# A minibinder for an Agrobacterium gene transfer agent family protein

The target is a gene transfer agent family protein from Agrobacterium.

Target sequence: MTIKSQFDGAEREFKIDPKHVAMFEGVLGRSLFAVLKEFTAGQWRFNDLALVLSFSLYGPTADLRRIDDMARSASRLGMPYSGIFPYSPHPAVIKHLQDEGHGNYADLAAAILSEAIFRGATPNGEA

Starting binder sequence: MKFILNFGGKRREVDQRELFKKLSPSQKRQVKRVVREYRGSFDSPEGRRAFARMVTIYMLILLEQ

Modelled complex:
Amino acid sequence: MTIKSQFDGAEREFKIDPKHVAMFEGVLGRSLFAVLKEFTAGQWRFNDLALVLSFSLYGPTADLRRIDDMARSASRLGMPYSGIFPYSPHPAVIKHLQDEGHGNYADLAAAILSEAIFRGATPNGEA
Amino acid sequence: MKFILNFGGKRREVDQRELFKKLSPSQKRQVKRVVREYRGSFDSPEGRRAFARMVTIYMLILLEQ
Repeated sequence: MTIKSQFDGAEREFKIDPKHVAMFEGVLGRSLFAVLKEFTAGQWRFNDLALVLSFSLYGPTADLRRIDDMARSASRLGMPYSGIFPYSPHPAVIKHLQDEGHGNYADLAAAILSEAIFRGATPNGEA
Repeated sequence: MKFILNFGGKRREVDQRELFKKLSPSQKRQVKRVVREYRGSFDSPEGRRAFARMVTIYMLILLEQ
């Protein structure tokens, strides 16, 4: 499921793939829910905003996917899911936020995070 | 409770109670589950306002999908 919003001159689709949540928490350095709480409280950070928008637009890099694969393999052997998860915000996202006033996108980031966190809250899968 | 949400400079006023009325029965159950499972994570007065904002954003997502 995607969040649609005008961004950088076009309607864009934002999604954090469920299989990428753990690696993205590694990128952020804390849980998605902790970051969502900061956004809804008005206490967000520019870098977190840029990361949420970048990751939801463009997804992980090949290097980040490889690091995630290694961390998951270690976890299957009983080790903690951990490591360094390098990911830089996309330059076009940074430029757009600087040009348009980054505070205008905090609720969008909250929506993206909410969708990623709560997508499994459907009771019993019923329609 | 009313909120001003800002999506890229596009501001909209939403009323939490009015949004909830528009949800389908299944969507209401989804929202109630989120409220039940997560309200304990927001135990301060300022946290309760942040929680209400979060729930309102979630309801808007459900209605616009």

All structures here are computed, and every statement about binding is a prediction from a modeled interface, not a measurement.

## Helix 3 and the loop after strand 1

The first trial makes I61N in the binder, and predicted binding goes down. In the reference, meaning the best design so far, I61 of helix 3 rests against target I3 and A111. The variant cannot be placed reliably on the target, so any cost from losing that hydrophobic contact remains an inference.

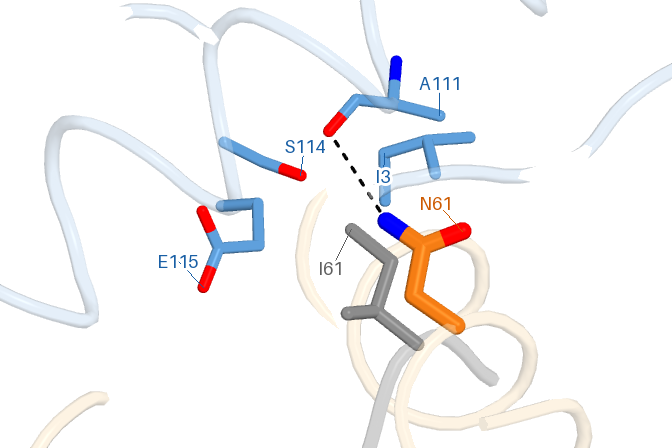
I61N beside target I3, A111, S114 and E115, with the old side chain gray, the new one orange and target residues blue. Here and below, any dashes link polar atoms that lie close in one sampled model; a bond that most other predictions lack is treated as absent in the text.

The G8N variant is predicted to bind worse. Binder G8, in the loop after strand 1, forms a backbone-to-backbone hydrogen bond with target N104. The variant's pose is uncertain, but glycine may allow a backbone shape or close approach that a side chain hinders.

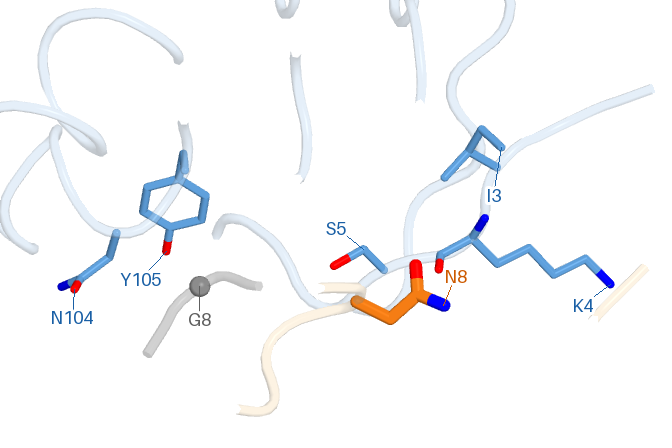
G8N laid onto the earlier design's pose, near target S5, N104 and Y105.

Together, G9N, R33I and M54H sharply weaken predicted affinity. Binder G9 only grazes target N104, binder R33 on helix 2 meets target A121, and binder M54 on helix 3 lies against target L36, T40 and F118. A polar histidine may suit that largely hydrophobic patch poorly, but no dependable pose emerges and the mutations cannot be separated.

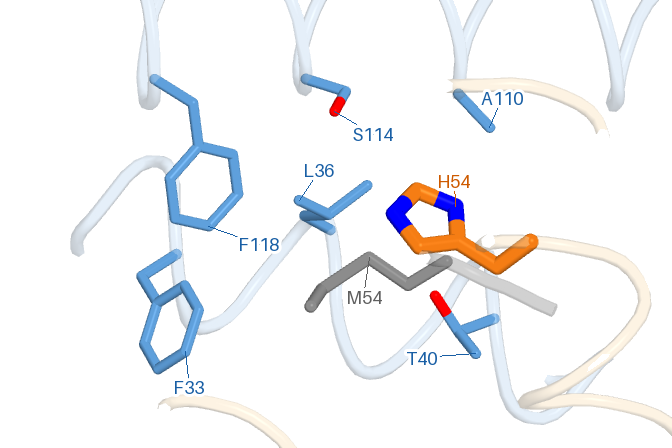
M54H among target L36, T40 and F118.

## Helices 2 and 3 at the target's C-terminal end

With R11H and R33Y, predicted binding rises. Binder position 11, on strand 2, has no lasting target contact before or after. Binder R33 meets target A121, whereas the tyrosine extends along A121, T122 and P123. Aromatic rings pack well against proline, a plausible source of the gain, though R33Y is not tested alone. Both mutations enter the reference.

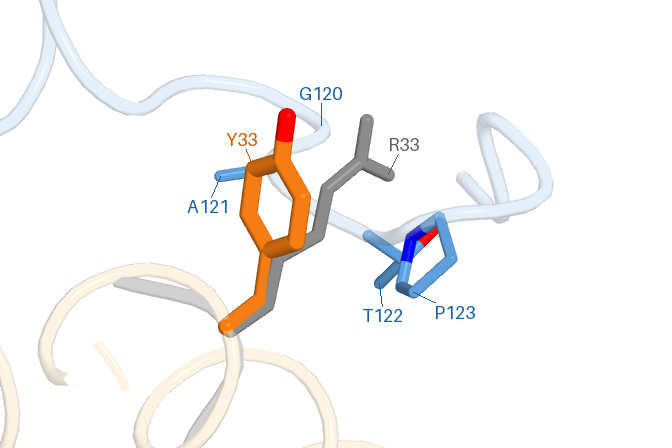
R33Y beside target A121, T122 and P123.

The variant with E37Q, F51L and I61N is predicted to bind better, and becomes the reference. Binder positions 37 (helix 2) and 51 (helix 3) make no steady target contact in either form. Binder position 61 trades packing against target M1, I3 and A111 for a hydrogen bond to the A111 backbone. Binder Q30 also leaves target T122 to bond with the backbone of A121. Since I61N alone fared worse on the starting design, its effect may depend on the surrounding sequence, or its companions may supply the gain.

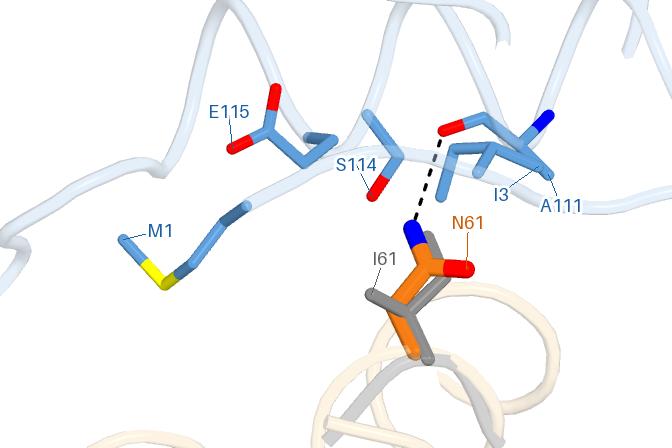
I61N near target M1, I3 and A111.

## Helix 3 and its neighbors

The pair R53Q and M54L greatly weakens predicted affinity. Binder R53 touches target T40 and forms a salt bridge with D107, which neutral glutamine cannot reproduce. Leucine keeps binder position 54 hydrophobic, but is branched and shorter than methionine. Either change could matter, and the variant has no trustworthy pose.

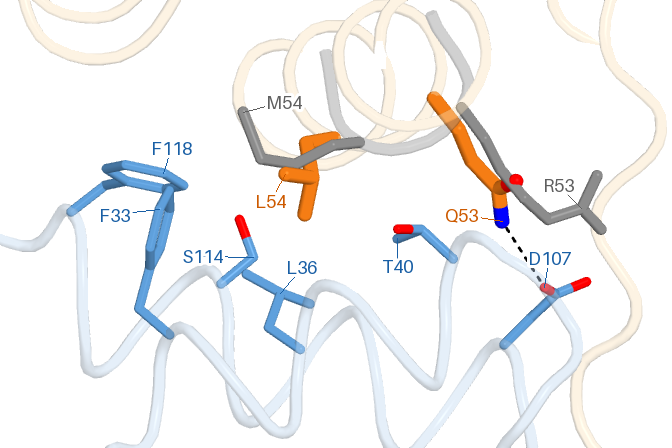
R53Q and M54L near target L36, T40, D107 and F118.

For Y33F, A50L and N61G, predicted binding falls steeply. The binder's new phenylalanine covers target A121 through P123, and its L50 touches target T40 and A41 as alanine did. Binder G61 loses the bond to target A111 and only brushes I3. The bonds from binder Q30 and S41 to target A121 and K37 also disappear. These polar losses may outweigh the added packing, but no single mutation can be blamed.

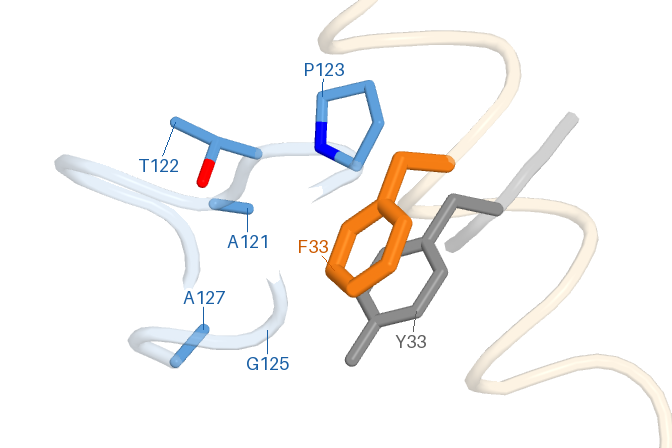
Y33F beside target A121, T122 and P123.

The variant with A50I and M54F is predicted to bind far worse. Binder A50 and M54 lie a helical turn apart, both against target T40. Enlarging both could crowd this surface, although the model settles on no pose that would show it.

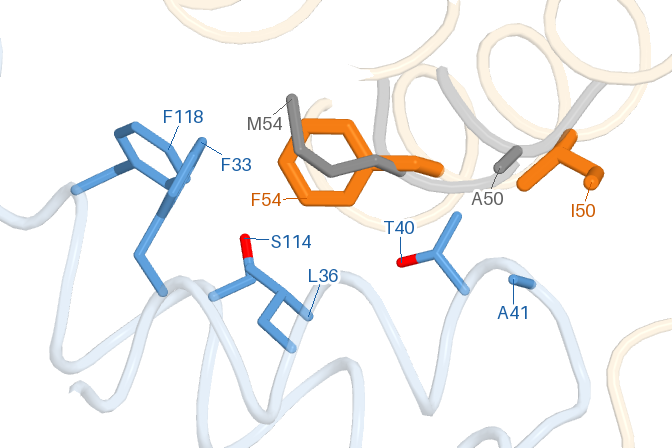
A50I and M54F near target L36, T40, A41 and F118.

## The loops and the surface around target F118

Combining G8V and Y58I greatly weakens predicted affinity. Binder V8 keeps the backbone bond to target N104 and adds contact with Y105, while binder I58 on helix 3 still meets target F118. The contacts do not explain the drop. Strain from replacing glycine would fit G8N too, but the lost aromatic ring could also matter.

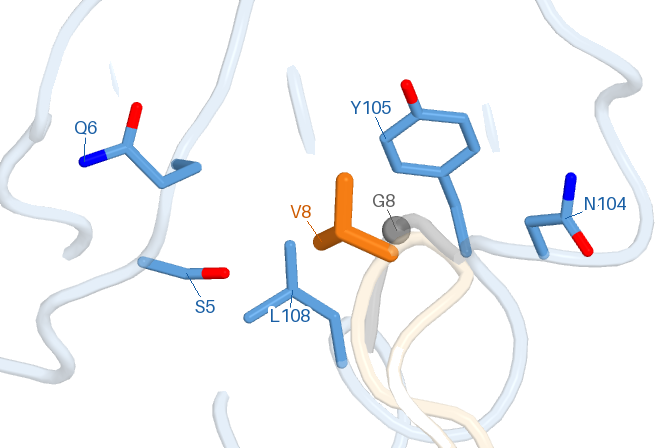
G8V near target N104 and Y105.

With R29F, V34I and F42A, predicted binding drops sharply. On binder helix 2, F29 packs against target P123, which arginine only skimmed, while binder Y33 loses that contact. Binder I34 meets target F118 as valine did. In the following binder loop, A42 gives up phenylalanine's contacts with target F33 and K37, and binder S41 loses its hold on both. Removing the large ring is a plausible cause, though it is not isolated.

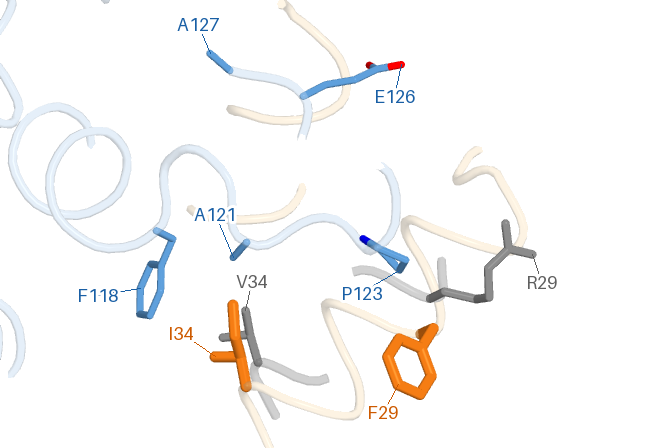
R29F and V34I near target F118, A121 and P123.

The M54F variant is predicted to bind far worse. The binder's new ring keeps target L36 and T40 but exchanges F118 for S114. Binder S41 loses target F33 and K37, and binder L5 loses target D107. This single mutation suggests that hydrophobicity is not enough: the site may need methionine's slim, flexible shape, consistent with the histidine and leucine variants.

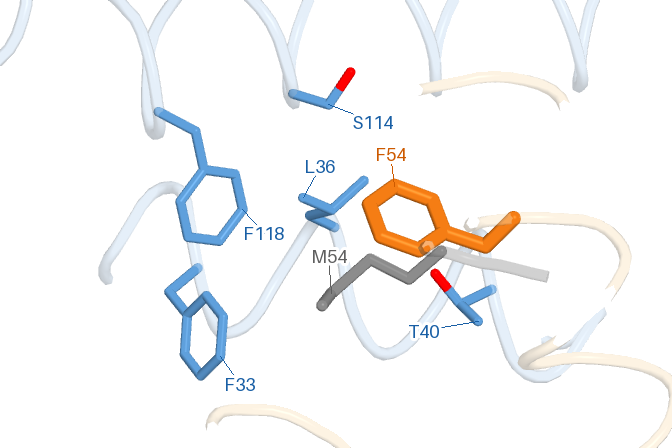
M54F among target L36, T40, S114 and F118.

Together, F7Y, Y58Q and Q65M weaken predicted affinity. On binder strand 1, Y7 keeps target D107 and L108 and adds A111. Binder Q58 still touches target F118, and the binder's terminal M65 still touches target M1. These contacts offer no clear explanation, though as with Y58I, an aromatic partner for F118 is gone.

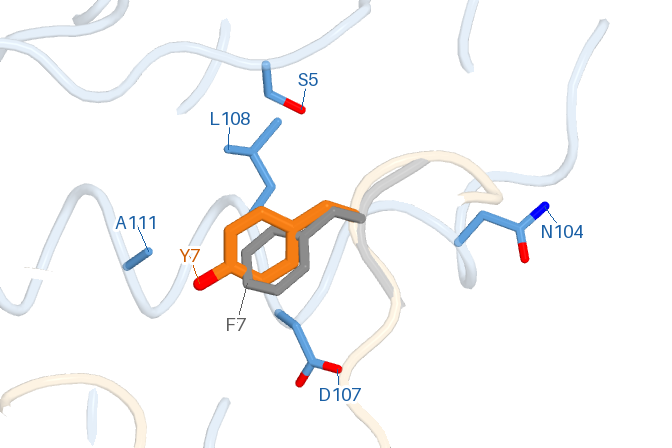
F7Y near target D107, L108 and A111.

## Helix 2 against target F33 and K37

For S41V, predicted binding goes far down. Binder S41, at the end of helix 2, touches target F33 and bonds through its backbone to K37. Valine keeps that bond but packs against K37 instead of F33. Its branched, nonpolar side chain may fit this helix end less well than a small serine.

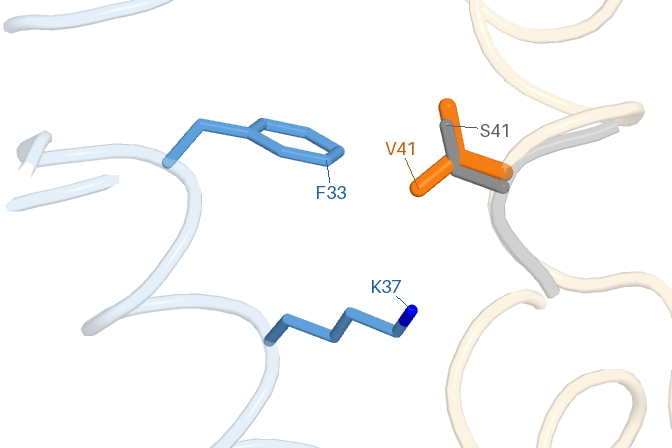
S41V beside target F33 and K37.

The Y38M variant is predicted to bind better, and becomes the reference. Binder Y38 on helix 2 touches target F33 and F118; methionine keeps both and also reaches L36 and K37. Binder Y33 and Q37 gain contact with target F118, and binder S41 gains a side-chain hydrogen bond to target K37. Some contacts go, including binder Q30's bond to target A121. The flexible side chain probably lets the helix settle more snugly.

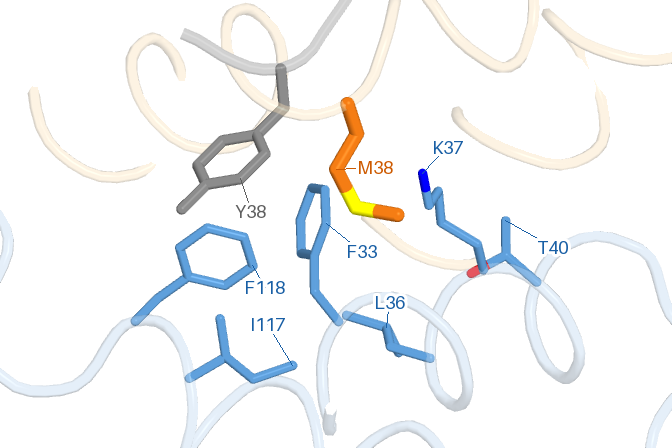
Y38M among target F33, L36, K37 and F118.

## Strand 1 and helix 3 around target N104 and D107

The combination F7I, R53V and I57F greatly weakens predicted affinity. In the reference, all three binder positions meet target D107: F7 also touches L108, R53 supplies the salt bridge, and I57 on helix 3 also touches A111. The variant cannot be placed with confidence. As with R53Q, losing the positive charge is a reasonable but unisolated suspect.

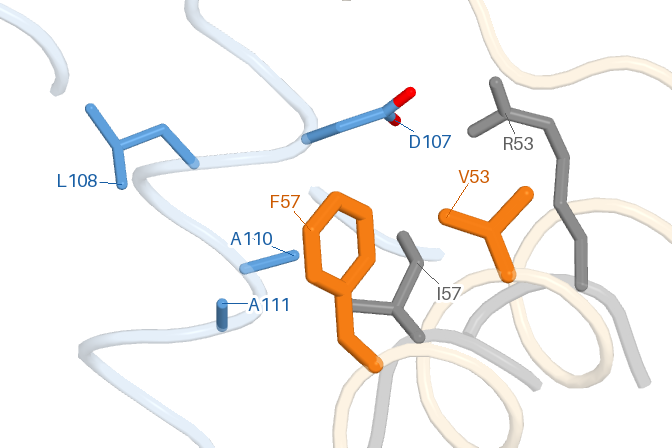
R53V and I57F laid onto the earlier design's pose, near target D107, A110 and A111.

With N6H, predicted binding falls sharply. Binder N6 on strand 1 packs against and hydrogen-bonds to target N104. Histidine loses both interactions, keeping only the backbone bond to target D107, and binder G8 loses its bond to N104 as well. Asparagine's compact amide seems to hold this whole segment in register.

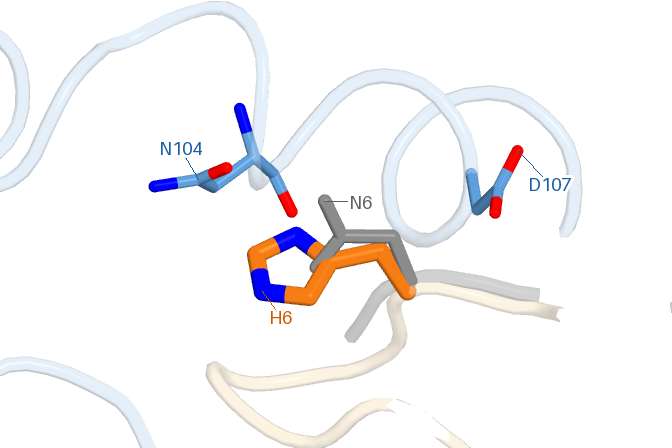
N6H beside target N104 and D107.

## What the target wants

The best design carries R11H, R33Y, E37Q, Y38M, F51L and I61N. It has a confidently modeled interface and is predicted to bind far better than the start.

Final binder sequence: MKFILNFGGKHREVDQRELFKKLSPSQKRQVKYVVRQMRGSFDSPEGRRALARMVTIYMLNLLEQ

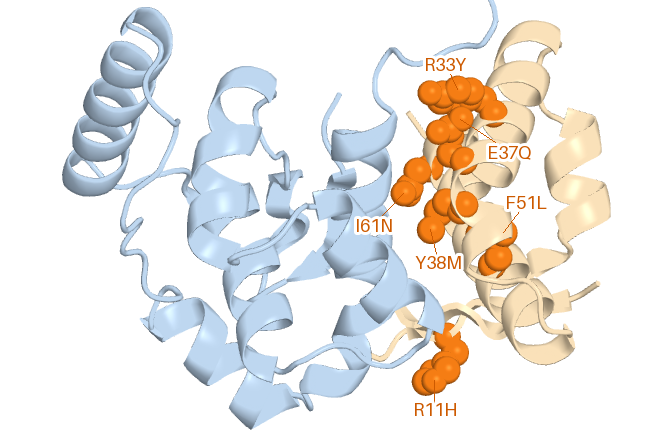
The final complex, with the target pale blue, the binder pale orange and side chains that differ from the start as orange spheres.

Around target L36, T40 and F118, the predictions favor flexible hydrophobic side chains, with methionine at binder positions 38 and 54. Near target N104 and K37, they favor binder N6, G8 and S41: a compact amide, a bare backbone and a small hydroxyl group.

Evidence from combined mutations is less certain. It favors binder R53 opposite target D107, binder Y33 along target A121 and P123, and aromatic binder residues at 42 and 58, facing target K37 and F118 respectively. Asparagine at binder position 61 is supported only in combination.

The predictions argue against a rigid ring at binder position 54 and against bulkier side chains at 6, 8 and 41, and probably against enlarging A50 or removing the charge at 53. Added contacts alone are a poor guide, since several variants gain them and are still predicted to bind worse.